An exposed leucine sits on a strand at the heart of this binding site, among valines, a phenylalanine and a proline, with polar residues nearby. It belongs to our target, a WYL domain-containing protein from Paenibacillus, or possibly one domain of it.

Here is the target: MVANMGRYAGRTVEIVYIDRHDRITQRTVVVLGVGDGEVQAFCLRKREPRRFKLDRILAVSVPGGRRTG

And here is our starting nanobody: QVQLQESGGGLVQAGGSLRLSCAASGGTSGIAVMAWFRQAPGKAREFAAGIAVDTGETDYEDSVKGRFTISRDNAKNTMYLQMNSLKPEDTAVYYCAAYAIRYSGSDDDFSYEYYWGKGTQVTVSS

Modelled complex:
């Protein structure tokens, strides 16, 4: 459902993802590849590239805001 | 086509510090993630620290948190690993790694390539 993931190539994004157990998770990843109904992204917390099915990505956002003191 | 060159390894006493460098050259356009991996004698190579190029966001293996700091100088295409409070179990070959975006003729369909250096030895004596 999320379209045009190519605009995030090489960018850090937050994705809202529904896993195979219908759990909704939020993950910060760096987008590395898009193709064949999947997104390949480096999940910093998992320390390796992971594959995410496009039809399970519920939302994508660029992490917001400057930090201010 | 990305070339990675590590430096800064050596022999150090427990409790000491070292700073590793990894210079990236060649086709460095599209590097999105850089990381340090390490391989201790008789063990598998494992992630130590990583950095997202666009935001500078970092993550660390639990055993190095608070002691190691990864950073990157964008102007020099160089990544660093500051290693403090070194322990004998930190003894390993440390490898620089990079993940670079590669397009296959369409900006809607792209992949990545994984590059890594030859490694630099860190030895921590007790």
């Amino acid at each position: 459902m999320v379209a045009n993931m190519g605009r995030y190539a090489g960018r850090t994004v937050e994705i809202v993802y529904i896993d195979r157990h219908d759990r909704i998770t939020q993950r910060t990843v760096v987008v590395l590849g898009v193709g064949d109904g999947e997104v390949q992204a480096f999940c910093l917390r998992k320390r390796e590239p992971r594959r995410f099915k496009l039809d399970r990505i519920l939302a994508v956002s660029v992490p917001g805001g400057r930090r201010t003191g | 086509q990305v070339q990675l060159q590590e430096s800064g390894g050596g022999l150090v006493q427990a409790g000491g510090s070292l700073r590793l460098s990894c210079a990236a050259s060649g086709g460095t356009s599209g590097i999105a993630v850089m990381a340090w991996f390490r391989q201790a004698p008789g063990k598998a190579r494992e992630f130590a620290a990583g950095i997202a190029v666009d935001t500078g966001e970092t993550d660390y293996e639990d055993s190095v948190k608070g002691r190691f700091t990864i950073s990157r100088d964008n102007a020099k295409n160089t990544m660093y690993l500051q290693m403090n409070s070194l322990k004998p179990e930190d003894t390993a070959v440390y490898y620089c790694a990079a993940y670079a975006i590669r397009y296959s003729g369409s900006d809607d369909d792209f992949s990545y390539e994984y590059y890594w250096g030859k490694g630099t030895q860190v030895t921590v004596s007790s």

Structures and outcomes alike come from computer prediction, with nothing measured in a lab. Residues are numbered sequentially along each chain, without an antibody numbering scheme.

That leucine is the target's Leu32, and the binder's CDR3 loop surrounds it with Tyr99, Ile101, Phe110 and Tyr112. CDR1 meets the target's Val30 and Phe42, CDR2 its Thr12, and the framework its Arg47. We compare each mutant with the best so far, the working design.

## Mutant 1: position 110

We change the binder's phenylalanine 110 to histidine, and the mutant is predicted to bind far worse. This CDR3 phenylalanine lies against the target's Gly6, Ala9 and Val31 through Val34, with a backbone hydrogen bond to Val34. Histidine is smaller and more polar, plausibly a poor match for that nonpolar patch, though the mutant cannot be placed reliably enough to check.

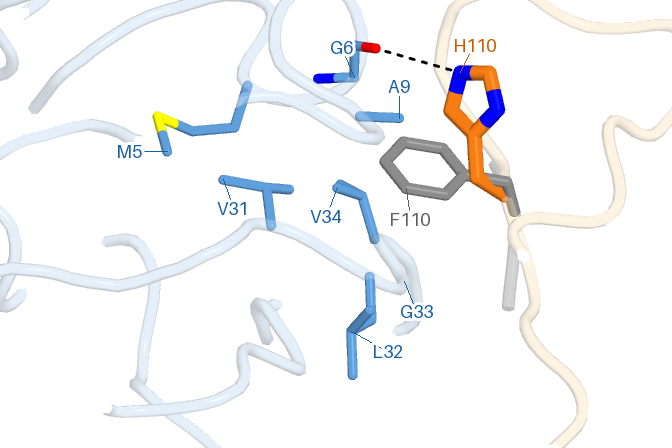
Phenylalanine 110 to histidine, with the old side chain gray, the new one orange, and target residues including Gly6, Leu32 and Val34 blue. In every panel, a dashed line is a polar contact in that particular model; the text goes by what most predictions agree on, which may be fewer bonds.

## Mutant 2: along CDR3

Now we take tyrosine 99 to phenylalanine, isoleucine 101 to glutamine, phenylalanine 110 to tryptophan and serine 111 to proline. This is a much poorer predicted binder, and its placement is uncertain. The original residues all border the target's Leu32, the serine only lightly. Added polarity, a larger ring or a stiffer backbone could each disturb that fit, but we cannot single one out.

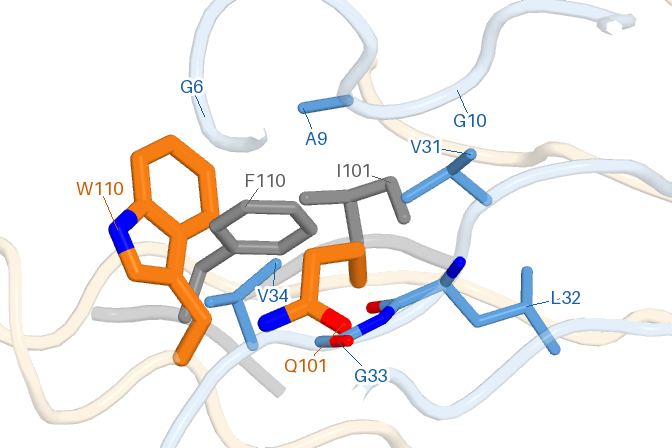
Phenylalanine 110 to tryptophan and isoleucine 101 to glutamine, overlaid on the earlier pose near the target's Gly10, Leu32 and Val34.

## Mutant 3: across the loops

Valine 33 to aspartate, aspartate 54 to asparagine, tyrosine 99 to arginine and aspartate 108 to asparagine are together predicted to weaken binding greatly. No dependable pose emerges. The binder's Val33 and Tyr99 both rest on the target's Phe42, so one possible cost is burying charged groups against an oily surface.

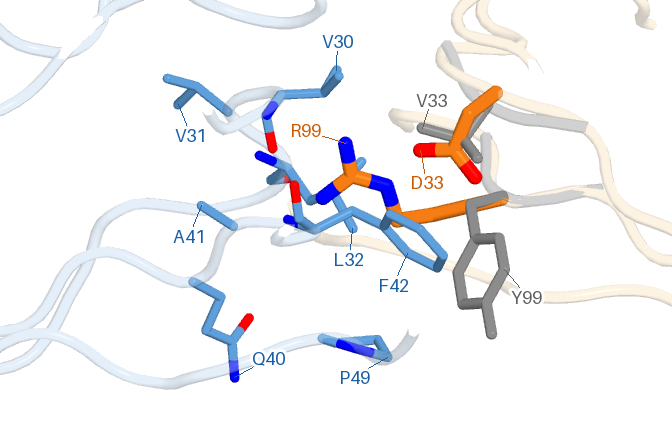
Tyrosine 99 to arginine and valine 33 to aspartate, overlaid on the earlier pose beside the target's Val30, Leu32 and Phe42.

## Mutant 4: CDR3 side chains

Next come tyrosine 99 to tryptophan, isoleucine 101 to methionine, phenylalanine 110 to threonine and tyrosine 112 to methionine. They are predicted to destabilize the complex severely. The binder's whole cover over the target's Leu32 changes shape at once, which may spoil the fit, although we have no trustworthy new contacts to inspect.

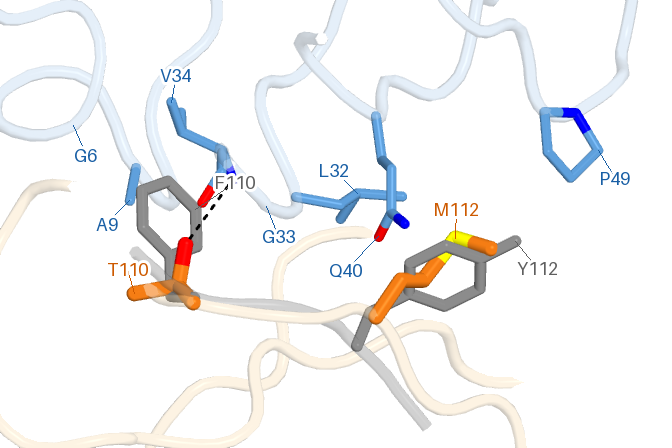
Phenylalanine 110 to threonine and tyrosine 112 to methionine, with the target's Leu32, Val34, Gln40 and Pro49.

## Mutant 5: position 33

We change valine 33 to tyrosine, and the mutant is predicted to bind better. From CDR1, valine touches the target's Val30 and Phe42; tyrosine keeps Phe42 and reaches Leu44. The binder's Glu57 leaves that leucine, while its Ile101 moves from the target's Gly10 to Ala9. The broad ring probably covers this hydrophobic surface more fully. This becomes the working design.

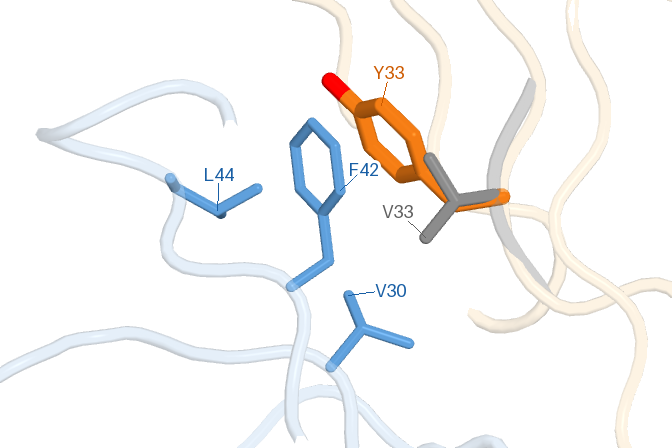
Valine 33 to tyrosine beside the target's Val30, Phe42 and Leu44.

## Mutant 6: the middle of CDR3

Isoleucine 101 to valine, aspartate 107 to phenylalanine, phenylalanine 110 to glycine and serine 111 to arginine are jointly predicted to strengthen binding. We carry all four forward.

The pose shifts. Where the binder's Asp107 only grazed the target's Gly6, Phe107 lies on Gly33, Val34, Gly35 and Gln40, and its backbone hydrogen-bonds to Asp36. The binder's Gly110 and Arg111 make no lasting contact, and Val101 keeps the target's Ala9 but loses Leu32. The binder's Arg102 gains a backbone hydrogen bond to that leucine. Its Tyr114 engages the target's Gln40 and Pro49, while its Tyr112 leaves Leu32 and Pro49. Perhaps the new phenylalanine compensates for the old one, but no mutant isolates that exchange.

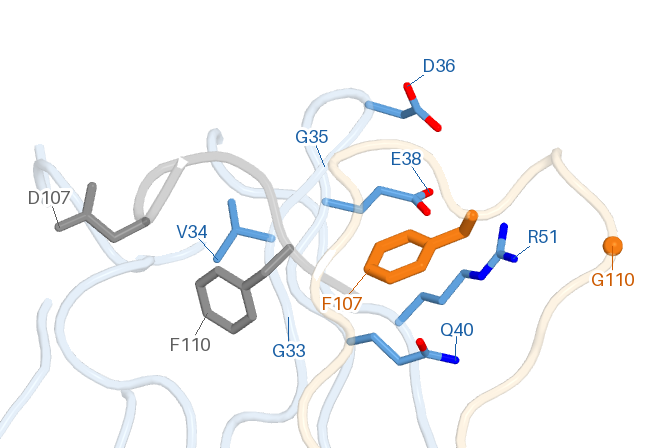
Aspartate 107 to phenylalanine and phenylalanine 110 to glycine, with the old binder overlaid on the new pose near the target's Gly33 through Asp36 and Gln40.

## Mutant 7: CDR1 and CDR3

With tyrosine 33 to asparagine, glycine 105 to arginine, aspartate 108 to glutamate and tyrosine 114 to glutamine, we get a far poorer predicted binder. Its pose is unresolved. Both tyrosines cover nonpolar parts of the target, around Phe42 and Pro49 respectively, so exchanging their rings for amides may contribute.

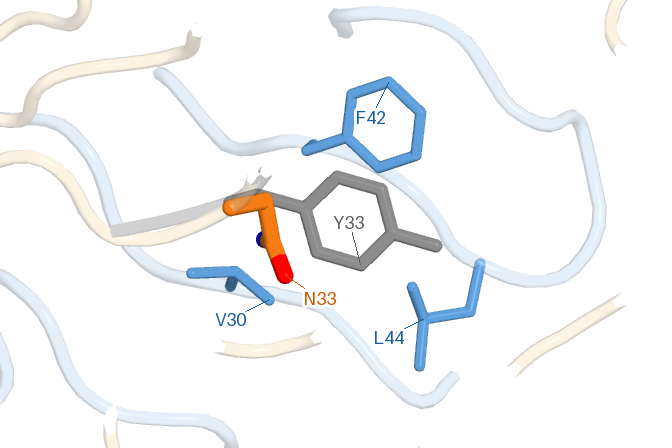
Tyrosine 33 to asparagine, overlaid on the earlier pose with the target's Val30, Phe42 and Leu44.

## Mutant 8: position 33

Reverting tyrosine 33 to valine is predicted to weaken binding sharply. Valine still touches the target's Val30 and Phe42 but falls short of Leu44. The binder's Tyr114 also lets go of the target's Gln40 and Pro49, with its Tyr112 returning to that proline. The larger side chain seems to matter in this pose too.

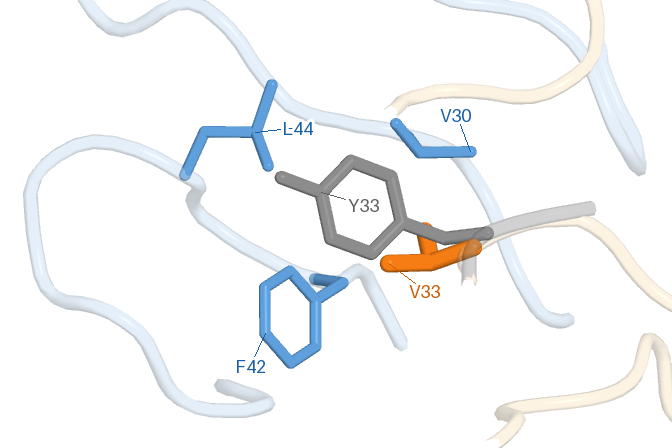
Tyrosine 33 to valine beside the target's Val30, Phe42 and Leu44.

## Mutant 9: position 54

In CDR2, aspartate 54 to valine is predicted to destabilize the complex greatly. Aspartate sits against the target's Arg11 and hydrogen-bonds to both the backbone and side chain of Thr12. Valine's side chain cannot make those bonds, the likely reason for the loss, and it merely brushes the target's Ala9. Elsewhere, the binder's Glu61 gains a salt bridge to the target's Arg47, and its Tyr114 loses the bond to Gln40.

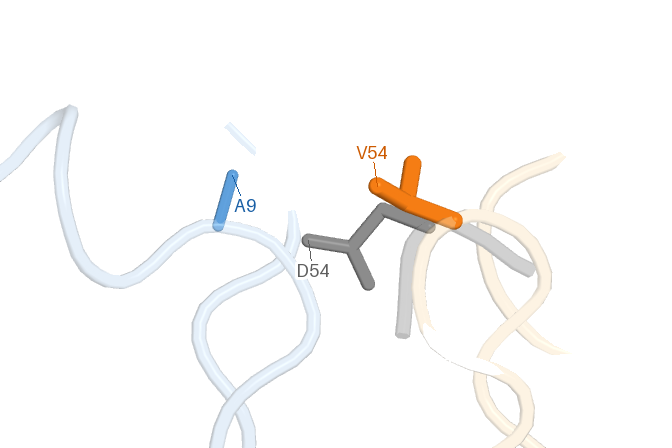
Aspartate 54 to valine, with the old binder overlaid on the new pose near the target's Ala9.

## Mutant 10: CDR2 and CDR3

We take glutamate 57 to leucine, glycine 105 to asparagine, aspartate 108 to proline and tyrosine 114 to glutamate. The mutant is predicted to bind better and becomes the working design.

The binder's Asp108 sat near the target's Asp36, negative beside negative; Pro108 instead rests on the target's Ala9. The binder's Leu57 now skims the target's Thr12, Thr28 and Leu44, while Asn105 finds no regular partner. The binder's Glu114 gives up the bond to the target's Gln40 and most contact with Pro49.

The pose shifts again, returning the binder's Tyr112 to the target's Leu32 and Pro49. The binder's Tyr33, Arg102 and Phe107 lose their respective contacts with Leu44, Leu32 and Gly33. Relief of charge repulsion is a reasonable explanation, but the credit belongs to the set.

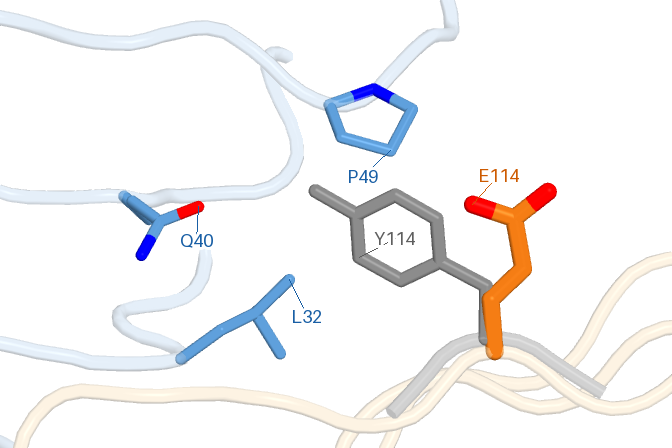
Tyrosine 114 to glutamate near the target's Leu32, Gln40 and Pro49.

## Mutant 11: position 33

On this background, tyrosine 33 to valine gives a much poorer predicted binder. Either residue touches the target's Val30 and Phe42. The binder's Pro108 leaves the target's Ala9, while its Thr55 and Asp109 gain hydrogen bonds to Thr12 and Val34. These contacts do not explain so large a loss.

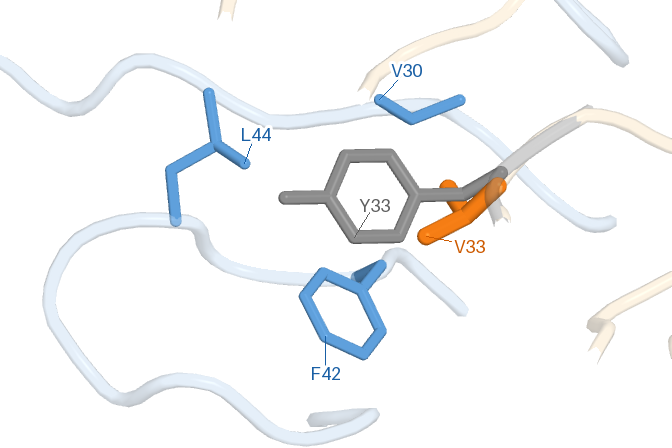
Tyrosine 33 to valine with the target's Val30, Phe42 and Leu44.

## Mutant 12: across the loops

Alanine 32 to glycine, threonine 55 to alanine, leucine 57 to valine and glycine 110 to leucine are predicted to weaken binding greatly. The binder's Leu110 reaches the target's Gly6 and bonds to the Val34 backbone. However, its Gly32 has only a faint hold on the target's Gly10, its Tyr33 leaves Val30, and its Pro108 leaves Ala9. Shrinking side chains in CDR1 and CDR2 may loosen the fit.

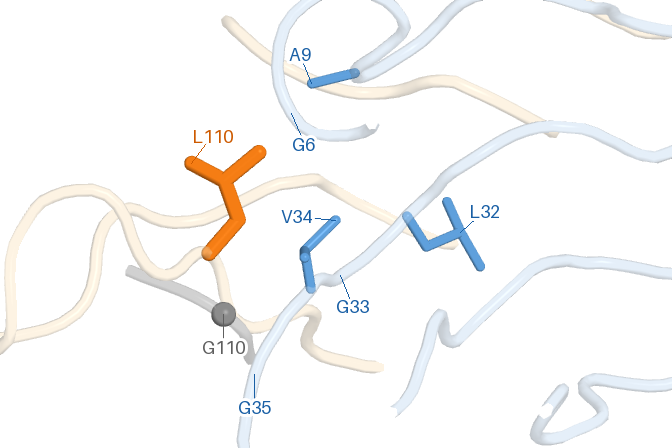
Glycine 110 to leucine beside the target's Gly6, Ala9 and Leu32 through Gly35.

## Mutant 13: position 33

Tyrosine 33 to asparagine, now alone, is predicted to destabilize the complex severely. Asparagine still meets the target's Val30 and Phe42, and the binder's Thr55 and Gly110 gain hydrogen bonds to the target's Thr12 and Val34. The contacts alone leave the loss unexplained, but a small polar amide presumably covers these hydrophobic residues less well than a ring.

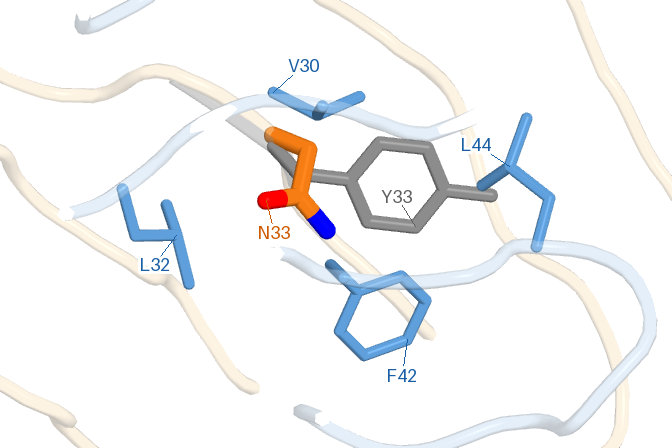
Tyrosine 33 to asparagine among the target's Val30, Leu32, Phe42 and Leu44.

## Mutant 14: CDR1 and CDR3

We combine tyrosine 33 to valine, aspartate 109 to tyrosine, glycine 110 to phenylalanine and arginine 111 to serine. The mutant is predicted to bind far worse. The binder's Phe110 recovers its original contacts and its Tyr109 meets the target's Val34, though its Pro108 leaves Ala9. Valine at 33 is very costly by itself, and the added aromatic packing apparently cannot make up for it.

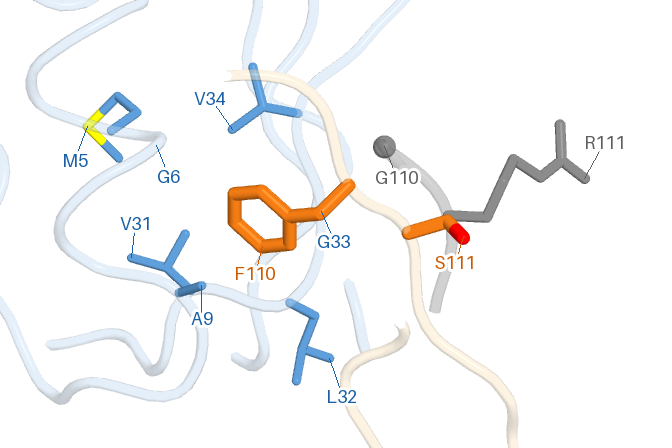
Glycine 110 to phenylalanine and arginine 111 to serine near the target's Gly6, Ala9 and Val31 through Val34.

## Mutant 15: across the loops

Alanine 32 to valine, aspartate 59 to tryptophan, tyrosine 112 to lysine and glutamate 114 to proline make a far poorer predicted binder. We remove the binder's Asp59, which forms a salt bridge with the target's Arg47, and put a charge where its Tyr112 covers the target's Leu32, Gln40 and Pro49. Either could hurt, but without a reliable pose that remains conjecture.

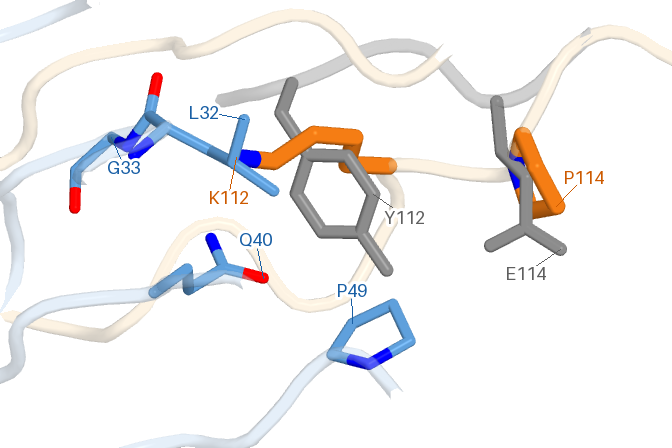
Tyrosine 112 to lysine and glutamate 114 to proline, overlaid on the earlier pose by the target's Leu32, Gln40 and Pro49.

## Mutant 16: CDR2 and CDR3

Aspartate 54 to asparagine, threonine 55 to tyrosine, tyrosine 99 to phenylalanine and glutamate 114 to valine are predicted to weaken binding sharply. The binder's Phe99 keeps the tyrosine's contacts, its Val114 sits clear, and its Tyr55 reaches the target's Thr12 and Pro63. But its Asn54 trades the Thr12 hydrogen bonds for a bond to the target's Gly10 backbone. That echoes valine at 54, making this substitution a plausible suspect.

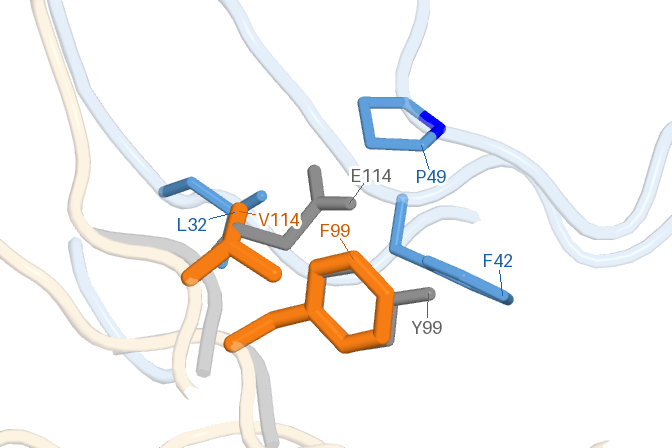
Tyrosine 99 to phenylalanine and glutamate 114 to valine with the target's Leu32, Phe42 and Pro49.

## What this target wants

Our best design is mutant 10, predicted to bind far better than the start. It carries Tyr33, Leu57, Val101, Asn105, Phe107, Pro108, Gly110, Arg111 and Glu114.

Here is its sequence: QVQLQESGGGLVQAGGSLRLSCAASGGTSGIAYMAWFRQAPGKAREFAAGIAVDTGLTDYEDSVKGRFTISRDNAKNTMYLQMNSLKPEDTAVYYCAAYAVRYSNSFPDGRYEEYWGKGTQVTVSS

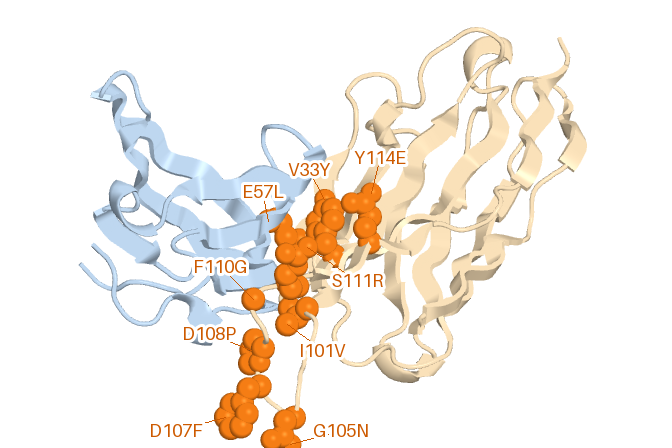
The whole final complex, with the target pale blue, the binder pale orange and side chains that differ from the start as orange spheres.

The predictions favor aromatic cover over the target's Val30, Leu32, Phe42 and Pro49, supplied by the binder's Tyr33, Tyr99 and Tyr112. The evidence is strongest for Tyr33, since the others change only in groups. They also favor aspartate at binder position 54, hydrogen-bonded to the target's Thr12.

Around that core, the binder's compact Ala32, Val101 and Pro108 fit against the target's Ala9 and Gly10. Its Phe47, Asp59 and Tyr60 hold the target's Arg47, and its Gly110 backbone bonds to Gln40. Position 110 depends on context: histidine fares badly at the start, yet glycine is accepted in a remodelled loop.

The predictions argue against small or strongly polar side chains at binder position 33, against losing the bonds to the target's Thr12 and, more tentatively, against charges on its hydrophobic patch or an acid beside its Asp36.